The target was a DUF695 domain-containing protein from Cytophagales, and the sequence used may be one domain of it: MWIASKNGFISIVQHRDMPDQVLLRARVKKDLESLFPSEEIIATPEADYGFRVFVSKEKAVEIISKQVMDIDYPNFKNAIAKIPNQRDKLDAYHDIWGVMWNYAKNQ

The starting binder was a nanobody, its residues numbered straight along the chain: EVQLQASGGGLVQAGGSLRLSCAASRSIYTILEMGWYRQAPGKQRELVASIIGETRKLYPDSVKGRFAISRDNAENTVYLQMNSLKPEDTAVYYCNTLDDNDKEFWGQGTQVTVSS

Backbone model:
Amino acid sequence: MWIASKNGFISIVQHRDMPDQVLLRARVKKDLESLFPSEEIIATPEADYGFRVFVSKEKAVEIISKQVMDIDYPNFKNAIAKIPNQRDKLDAYHDIWGVMWNYAKNQ
Amino acid sequence: EVQLQASGGGLVQAGGSLRLSCAASRSIYTILEMGWYRQAPGKQRELVASIIGETRKLYPDSVKGRFAISRDNAENTVYLQMNSLKPEDTAVYYCNTLDDNDKEFWGQGTQVTVSS
Repeated sequence: MWIASKNGFISIVQHRDMPDQVLLRARVKKDLESLFPSEEIIATPEADYGFRVFVSKEKAVEIISKQVMDIDYPNFKNAIAKIPNQRDKLDAYHDIWGVMWNYAKNQ
Repeated sequence: EVQLQASGGGLVQAGGSLRLSCAASRSIYTILEMGWYRQAPGKQRELVASIIGETRKLYPDSVKGRFAISRDNAENTVYLQMNSLKPEDTAVYYCNTLDDNDKEFWGQGTQVTVSS
């Protein structure tokens, strides 16, 4: 699962052995730091996602539910533009929007 | 690439203890996850213990409270302390690593035999 939010861009996949555990992956450390202030953030510089946190699914549900409850904007990119430590992602988010628009247009 | 050497297996009486060692061919500081797995004859390989980064440790219920995983970065070694051993713990034990590029490496197994 991919999530883009005011806190950053993250990927979530299951742990390879323990089905009640997930790993949350980010390309930049700041995207995990605000969500997981007390968890170990592991640097993985050789991977496509440079930073990882391992938590229970239950913990991940708590964090994601809070991010949904914190949605207070009618336009995501306008909200990101107002967040200094996230606004460097605006061009990337526009490109994602453009890729998905082209996909839908070509259906 | 990581080469792994598992050791410390042997014969032990029920209720006894063993410590397994897994030596890595390079620094384990950059290894994302290290784990111990076991396989008994006619059974599938199963996770026994995992250490993720420096602090997160995972155990299945079958060994929780009896087994403890730890790492020594200076010696590039991961340990499995097995206490209160049972005949059901008899298996070949394997160490495994997952590096920071999601590449998986397996060591050769070490036999653990628990007699009643």

Both the structures and the effects described here came from a prediction model, not from measurement, and real binding may differ.

The first mutant carried D100A and D102E, both in CDR3. Asp100 had sat against the target's Thr44 and Glu46, with a backbone-to-backbone hydrogen bond to Ala47. Asp102 had formed a salt bridge with the target's Arg52 but lay close to its Asp48, a like charge. Together the two mutations were predicted to be advantageous, so both went into the working design. Ala100 kept only the contact with Thr44, while Glu102 reached both Arg25 and Arg52. Elsewhere, the binder's Arg56 lost its hydrogen bond to the backbone of Phe54. The gain probably came from easing the repulsion between binder acids and target acids, though the pair was not split.

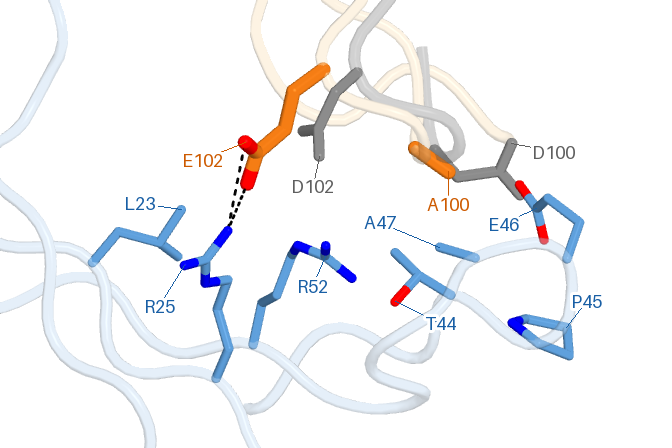
Close-up of D100A and D102E, with the old side chains in gray, the new ones in orange, and target residues including Arg25, Thr44, Glu46 and Arg52 in blue. The close-ups each come from a single predicted structure, whose polar contacts are dashed; the description keeps to bonds found in a majority of the models.

Next came Y29S in CDR1 with R56Y in CDR2. Tyr29 had made no steady contact with the target. Arg56 had hydrogen-bonded to Gln21 and lain against Phe54 and Val55. This mutant, too, was predicted to be advantageous, and it became the working design. Ser29 was as idle as Tyr29 had been. Tyr56 kept the earlier contacts, rested on Gln21 as well, and added a side-chain hydrogen bond to the backbone of Ser56. An aromatic ring with a hydroxyl plausibly suited this mixed greasy and polar patch, but the two mutations were never tested apart.

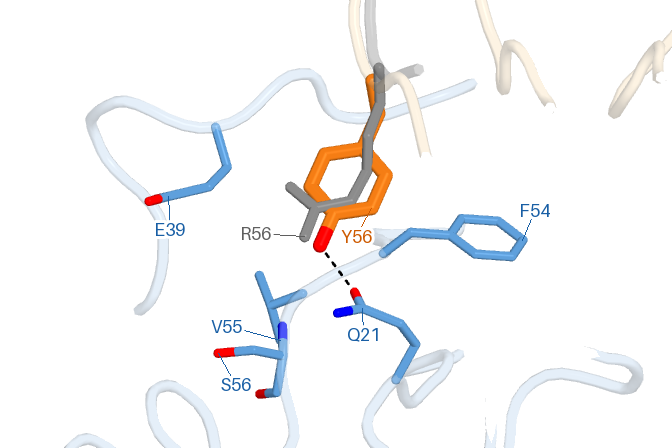
Close-up of R56Y, with target residues Gln21, Glu39, Phe54, Val55 and Ser56.

The following mutant stayed in CDR2, with E54V and L58M. Glu54 had touched the target through its backbone, which hydrogen-bonded to Glu40. Leu58 had nestled among His15, Met18 and Gln21. The model judged this pair severely damaging, and the working design stayed as it was. The mutant was not placed reliably on the target, so there were no new contacts to read. Methionine is about as greasy as leucine but longer and more flexible, which may have mattered at 58; the share owed to Val54 is unknown.

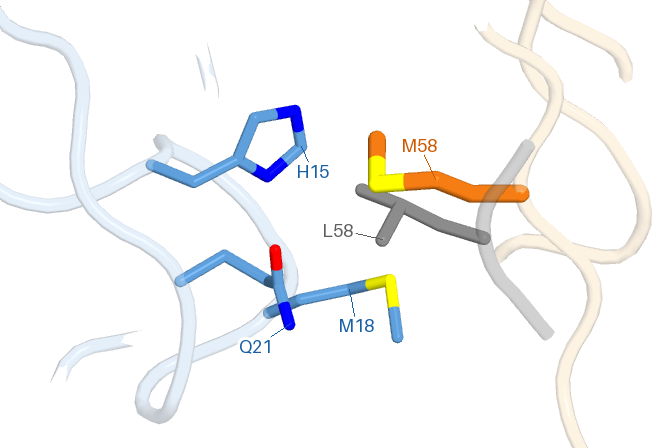
Close-up of L58M, with target residues His15, Met18 and Gln21.

I52N and L98W were paired next. Ile52, in CDR2, had rested on the target's Phe54, and Leu98, in CDR3, had covered part of Arg16. Here the prediction barely moved: the mutant was tolerated, with no clear gain, and was not carried forward. Asn52 stayed against Phe54 and picked up a hydrogen bond to His15, while Trp98 still lay on Arg16. At the same time, the binder's Glu33 lost its own contacts with His15. One partner for His15 may simply have replaced another.

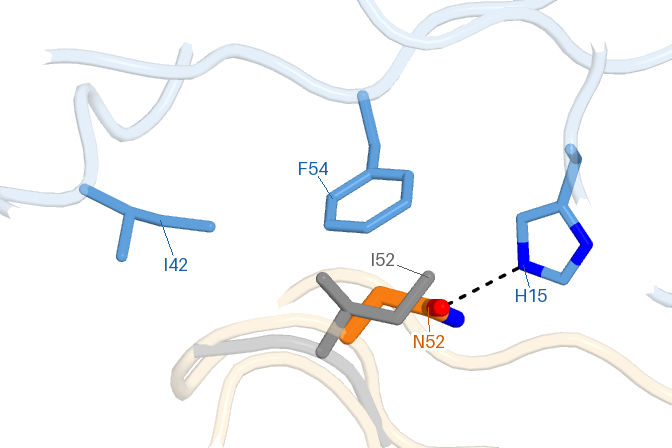
Close-up of I52N, with target residues His15, Ile42 and Phe54.

Position 52 came up again in the next mutant, as I52L, this time with E104D in CDR3. In the working design, Ile52 still lay on Phe54, and Glu104 held a salt bridge with Arg16. The pair was predicted to be damaging and was dropped. Oddly, both local contacts survived: Leu52 touched Phe54, and Asp104 kept the salt bridge. The losses were elsewhere, in Ala100's backbone hydrogen bond to Arg52 and Asn101's contact with Ala47. The contacts at the mutated positions did not explain the result.

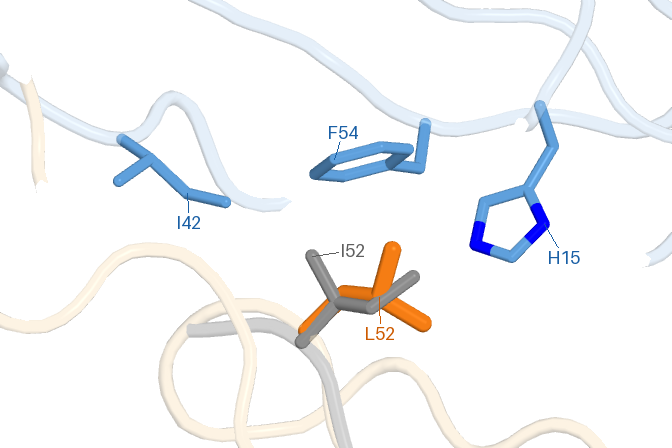
Close-up of I52L, with target residues His15, Ile42 and Phe54.

Then came G53A and E104R. Gly53, in CDR2, had only brushed Glu40 and Ile42, while Glu104 had its salt bridge with Arg16. For this mutant the predicted damage was large, and the working design did not change. The model no longer settled on a dependable placement. At 104, the likely problem was charge: arginine would have faced the target's own Arg16, like against like. Whether Ala53 added to the harm could not be told from this pair.

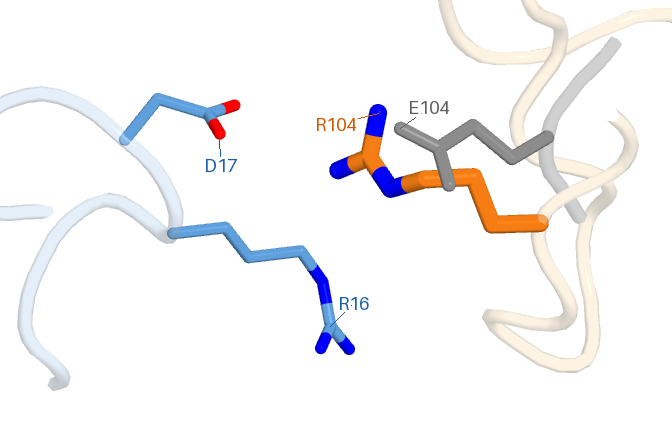
Close-up of E104R, with target residues Arg16 and Asp17.

L98T and A100G both altered CDR3. Leu98 had covered Arg16; Ala100 had touched Thr44 with its side chain and hydrogen-bonded to Arg52 through its backbone. The combination was predicted to be strongly damaging and was set aside. Thr98 did form a hydrogen bond to Arg16, and Gly100 kept the backbone bond to Arg52, but the contact with Thr44 was gone. A plausible reading is that the lost nonpolar surface cost more than the new hydrogen bond returned.

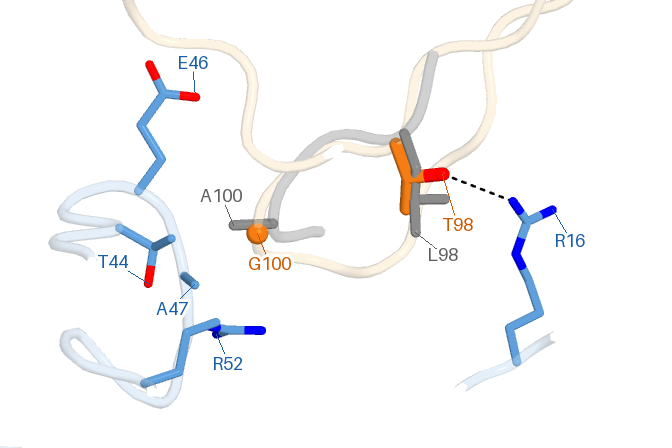
Close-up of L98T and A100G, with target residues including Arg16, Thr44, Ala47 and Arg52.

The next mutant put acids at two CDR2 tyrosines, Y56D and Y59D. Tyr56 had hydrogen-bonded to Gln21 and to the backbone of Ser56, and had rested on Gln21, Phe54 and Val55. Tyr59 had made only slight contact with Met18. The prediction fell sharply: this mutant was highly damaging, and the working design stood. No reliable placement remained. Aspartate is small and charged, so it could not have supplied the broad aromatic surface that Tyr56 had offered Phe54 and Val55.

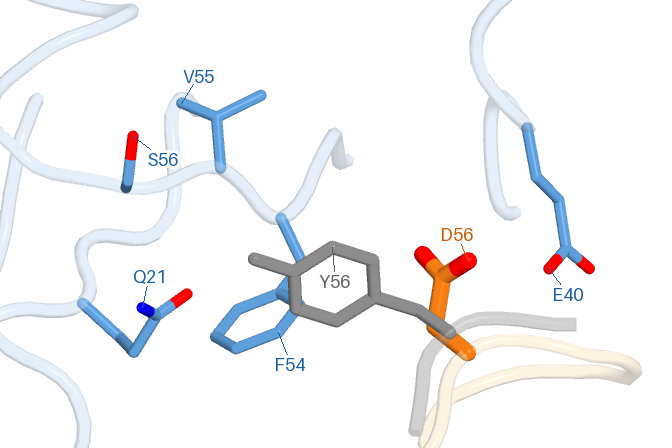
Close-up of Y56D, with target residues Gln21, Glu40, Phe54, Val55 and Ser56.

L98N and E104W followed, both at positions facing Arg16. Leu98 had lain against that arginine, and Glu104 had paired with its charge. Their replacement was predicted to be damaging, and neither mutation was kept. Asn98 made only glancing contact with Arg16. Trp104 did lie against it, but without a negative charge it could not form the salt bridge. Ala100 also lost its backbone hydrogen bond to Arg52. The loss of charge pairing was one likely cause, though not a proven one.

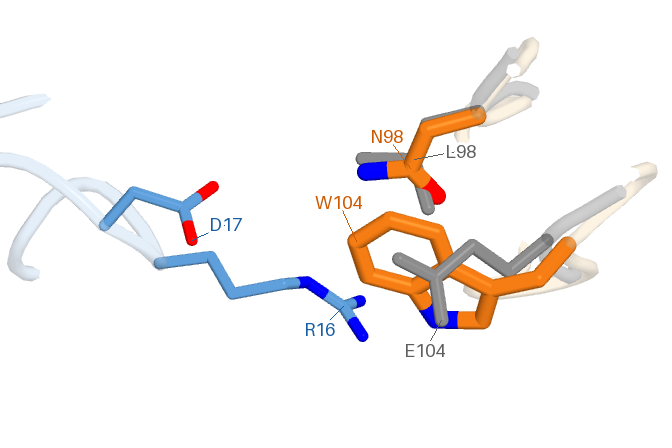
Close-up of L98N and E104W, with target residues Arg16 and Asp17.

CDR1 returned with E33Y, joined by I52T in CDR2. Glu33 had hydrogen-bonded to His15 and rested on it, but had also sat near Asp17, a like charge. Ile52 had touched Phe54. The model called this mutant severely damaging, so the working design was left alone. With no dependable pose, there was nothing firm to say about new contacts. Tyrosine is much bulkier than glutamate, which may have been hard to fit at 33, but Thr52 could equally have been to blame.

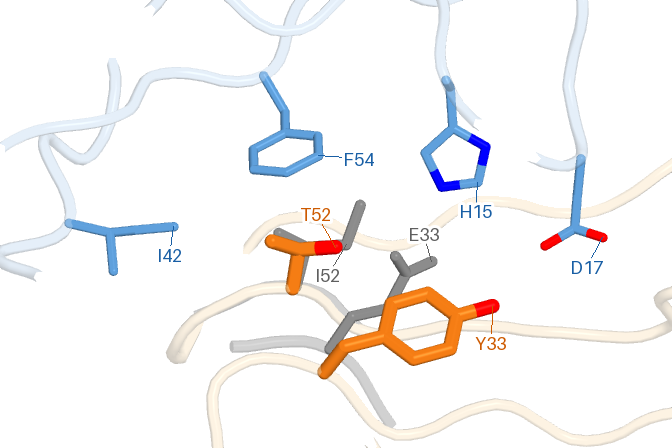
Close-up of E33Y and I52T, the mutant laid onto the earlier design's pose, with target residues His15, Asp17, Ile42 and Phe54.

Y56L and L58F were tried together next. Tyr56 had combined ring contacts with hydrogen bonds to Gln21 and the backbone of Ser56; Leu58 had filled the space by His15, Met18 and Gln21. The pair was predicted to be very damaging and was rejected, again without a trustworthy placement. Leucine has no hydroxyl, so Leu56 could not have made either side-chain hydrogen bond. Phe58 was greasy but larger than leucine, and its part in the outcome remained unresolved.

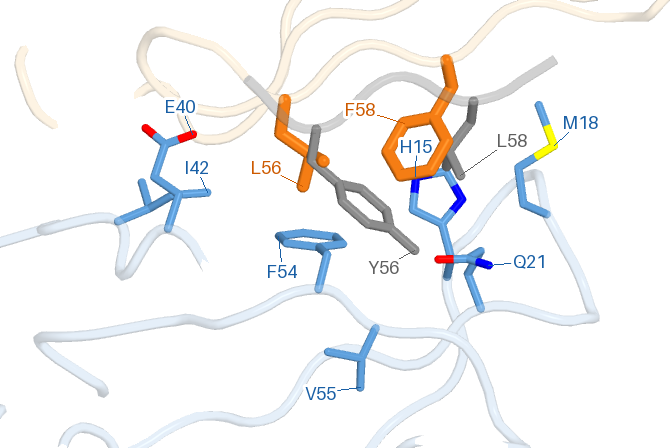
Close-up of Y56L and L58F, with target residues including His15, Met18, Gln21, Phe54 and Val55.

The mutant after that held E54I and T55D. Glu54 had hydrogen-bonded to Glu40 through its backbone. Thr55 had bonded to the same target residue through both backbone and side chain. Together the mutations were predicted to be damaging, and the working design was retained. The whole binder shifted: Ile54 moved to Ala43 and Pro45, Asp55 lost steady contact, and Leu32 gave up Ile42, Arg52 and Phe54 for Thr44. Putting a negative charge at 55, where the neighbor was Glu40, probably invited repulsion.

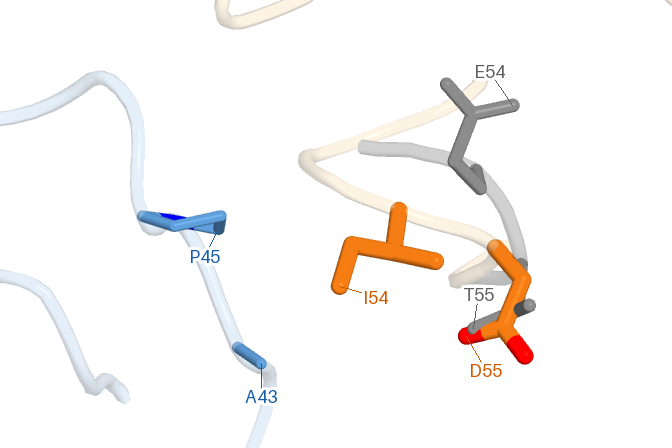
Close-up of E54I and T55D, the old binder laid onto the new pose, with target residues Ala43 and Pro45.

In CDR3, A100Y was combined with E104N. Ala100 had touched Thr44 and used its backbone to hydrogen-bond to Arg52, while Glu104 had held Arg16 by a salt bridge. This mutant was also predicted to be damaging, and it was not adopted. Tyr100 still met Thr44 but no longer had the backbone bond to Arg52. Asn104 managed a hydrogen bond to Arg16, and Asn101 lost Ala47. Asparagine is neutral, so the salt bridge was necessarily gone, which may account for part of the drop.

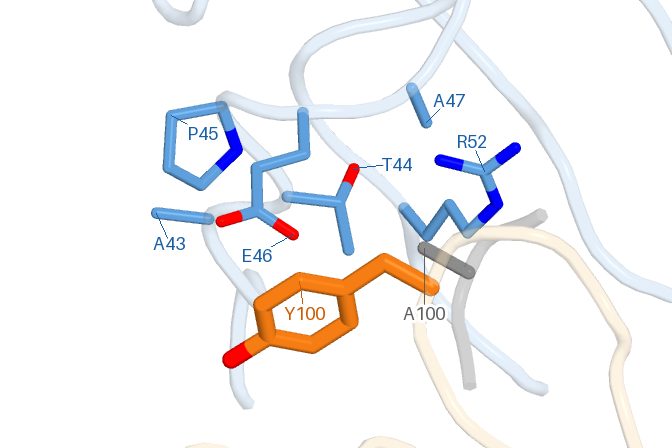
Close-up of A100Y, with target residues including Thr44, Glu46, Ala47 and Arg52.

Then E54Q was tested with Y56R, which restored the starting residue at 56. Glu54 had its backbone hydrogen bond to Glu40, and Tyr56 its mix of ring contacts and hydrogen bonds. The change was predicted to be damaging, so Glu54 and Tyr56 stayed. Gln54 kept the backbone bond. Arg56 hydrogen-bonded to Gln21, touched Phe54 and Val55, and even gained a salt bridge with Glu39. Yet it lost the bond to the backbone of Ser56, and contacts made by Leu58, Ala100 and Asn101 thinned. The new salt bridge evidently did not make up for the rest.

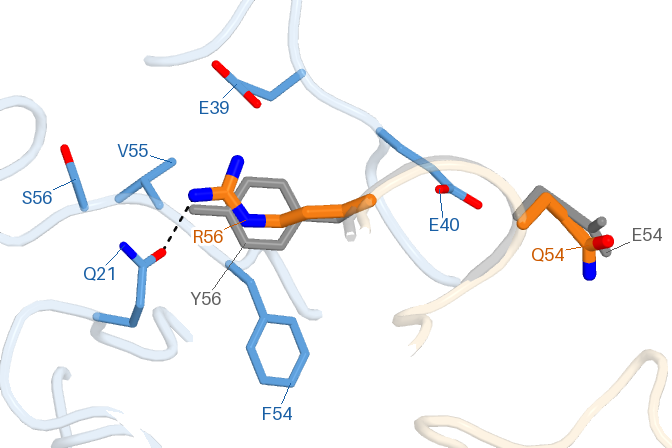
Close-up of E54Q and Y56R, with target residues including Gln21, Glu39, Glu40, Phe54 and Ser56.

E33T and I52V made up the next mutant. Glu33 had been engaged with His15 while lying near Asp17, and Ile52 had rested on Phe54. The predicted effect was heavily damaging, and the working design was unchanged. Again the model gave no placement firm enough to interpret. Valine is only slightly smaller than isoleucine, and threonine is a modest, neutral residue, so the size of the fall was surprising. Nothing in the contacts explained it.

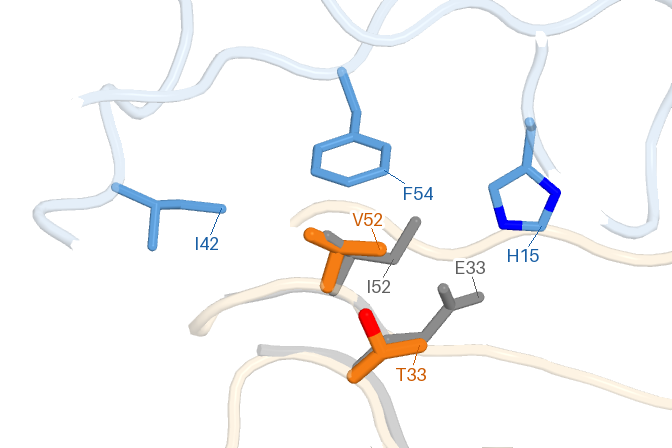
Close-up of E33T and I52V, the mutant laid onto the earlier design's pose, with target residues His15, Ile42 and Phe54.

The same two positions were then changed to E33S and I52N. The old contacts were those just described: Glu33 with His15, near the acidic Asp17, and Ile52 on Phe54. This time the pair was predicted to be advantageous, and both mutations entered the working design. Ser33 made only light contact with Arg16 and Phe54. Asn52 hydrogen-bonded to His15 and still rested on Phe54. A likely reason is that Asn52 took over His15 while the negative charge near Asp17 disappeared.

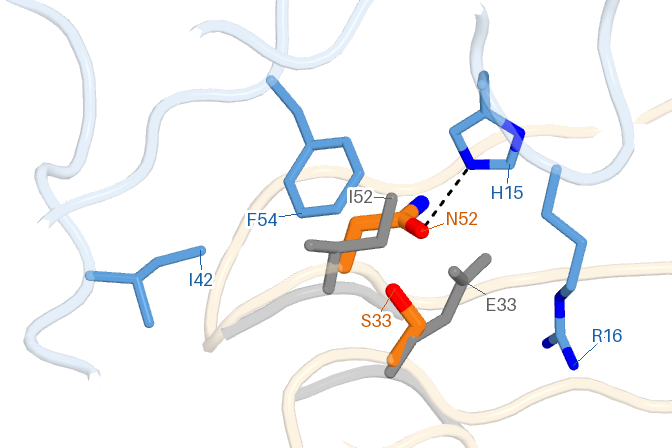
Close-up of E33S and I52N, with target residues His15, Arg16, Ile42 and Phe54.

On that new background came N52I and G53T. Asn52 had its hydrogen bond to His15 and its contact with Phe54; Gly53 had lightly touched Glu40, Ile42 and Phe54. The mutant was predicted to be extremely damaging, and the working design kept Asn52 and Gly53. No dependable pose survived. Ile52 could not have hydrogen-bonded to His15 through its side chain, but earlier working designs had carried isoleucine there, so the added bulk of Thr53 was a reasonable suspect too.

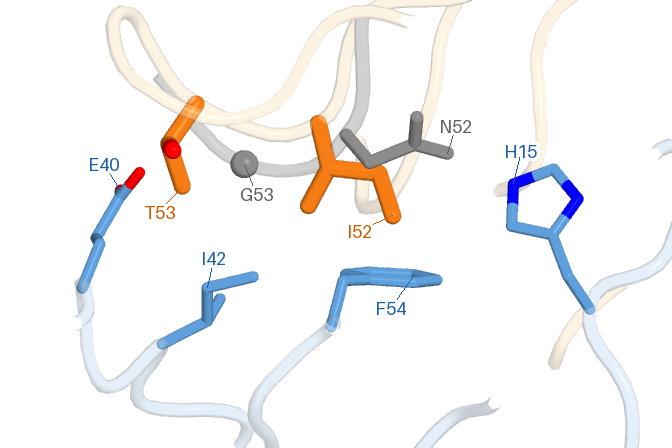
Close-up of N52I and G53T, the mutant laid onto the earlier design's pose, with target residues His15, Glu40, Ile42 and Phe54.

L58K and T97S came next. Leu58 had been surrounded by His15, Met18 and Gln21, while Thr97, in CDR3, had only grazed Arg16. The model predicted serious damage, and both changes were discarded. Lys58 held on to Met18 alone. Ser97 grazed Arg16 much as Thr97 had, and Glu54 lost its side contact with Glu40. A charged lysine was probably a poor substitute for a compact, greasy leucine here.

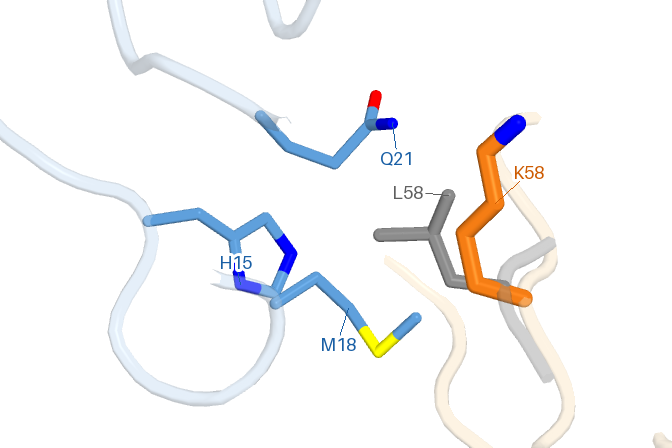
Close-up of L58K, with target residues His15, Met18 and Gln21.

Another mutant joined Y56I to N101S. Tyr56 had its familiar contacts with Gln21, Phe54, Val55 and the backbone of Ser56, and Asn101 had rested on Ala47. The pair was predicted to be greatly damaging, leaving the working design in place. Ile56 touched only Phe54, and Ser101 made no steady contact. Glu102 regained a salt bridge with Arg52, but that did not rescue the mutant. Isoleucine lacks both the ring and the hydroxyl of tyrosine, a likely part of the loss.

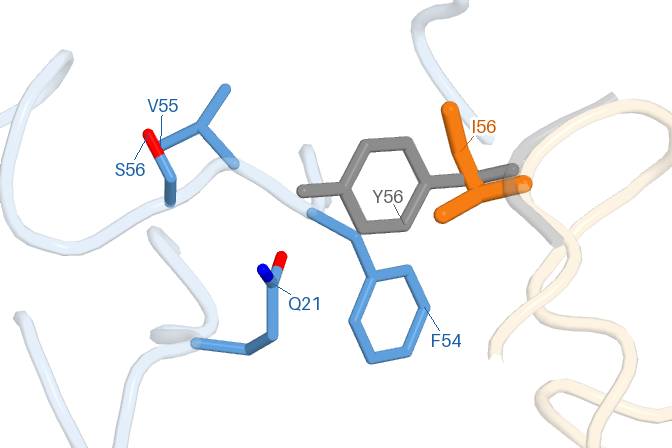
Close-up of Y56I, with target residues Gln21, Phe54, Val55 and Ser56.

That was the last mutant. The best design overall was therefore the one that emerged from E33S and I52N, which also carried D100A, D102E, Y29S and R56Y. It was predicted to be far better than the start: EVQLQASGGGLVQAGGSLRLSCAASRSISTILSMGWYRQAPGKQRELVASINGETYKLYPDSVKGRFAISRDNAENTVYLQMNSLKPEDTAVYYCNTLDANEKEFWGQGTQVTVSS

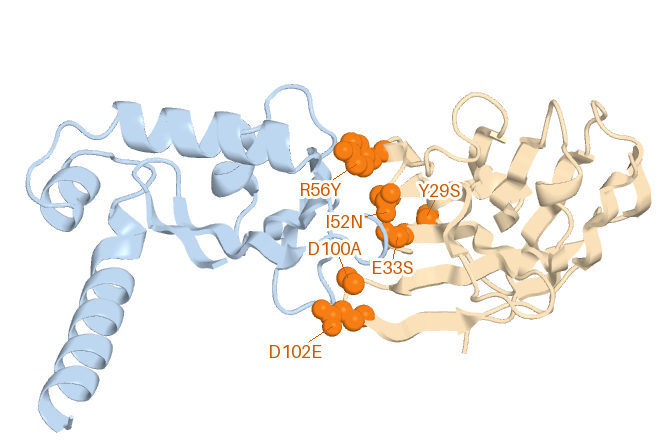
The whole final complex, with the target in pale blue, the binder in pale orange, and the side chains that differ from the start as orange spheres.

So what did this target seem to want? The predictions favored tyrosine at 56, where a ring could cover Phe54 and Val55 and a hydroxyl could reach Gln21 and the backbone of Ser56. Arginine was workable but ranked lower, and aspartate, leucine and isoleucine all appeared in sharply worse mutants. At 58 they favored leucine, against His15, Met18 and Gln21; methionine, phenylalanine and lysine each featured in a large loss.

Arg16 called for two kinds of neighbor. Position 104 favored glutamate, for its negative charge, and 98 favored a sizable nonpolar side chain: leucine served well and tryptophan was tolerated, whereas threonine and asparagine came with losses. At 52, asparagine was the best choice seen, especially alongside Ser33, with His15 and Phe54 both in reach. At 100, small alanine beside Thr44 did better than the alternatives tried. Glycine at 53 and threonine at 55, both near Glu40, were best left alone, and so was Glu54, although its contacts did not show why its side chain mattered.

What to avoid followed from the same patterns: extra negative charge near Glu40, Glu46 or Asp17, positive charge facing Arg16, and added bulk at 53. Glu102 deserved less weight, since its salt bridges were absent from the final model. Tyr37, Leu47 and Asn96 also touched the target but were never varied. Nearly every lesson came from paired mutations, so each is best held as a predicted preference, to be tested one change at a time.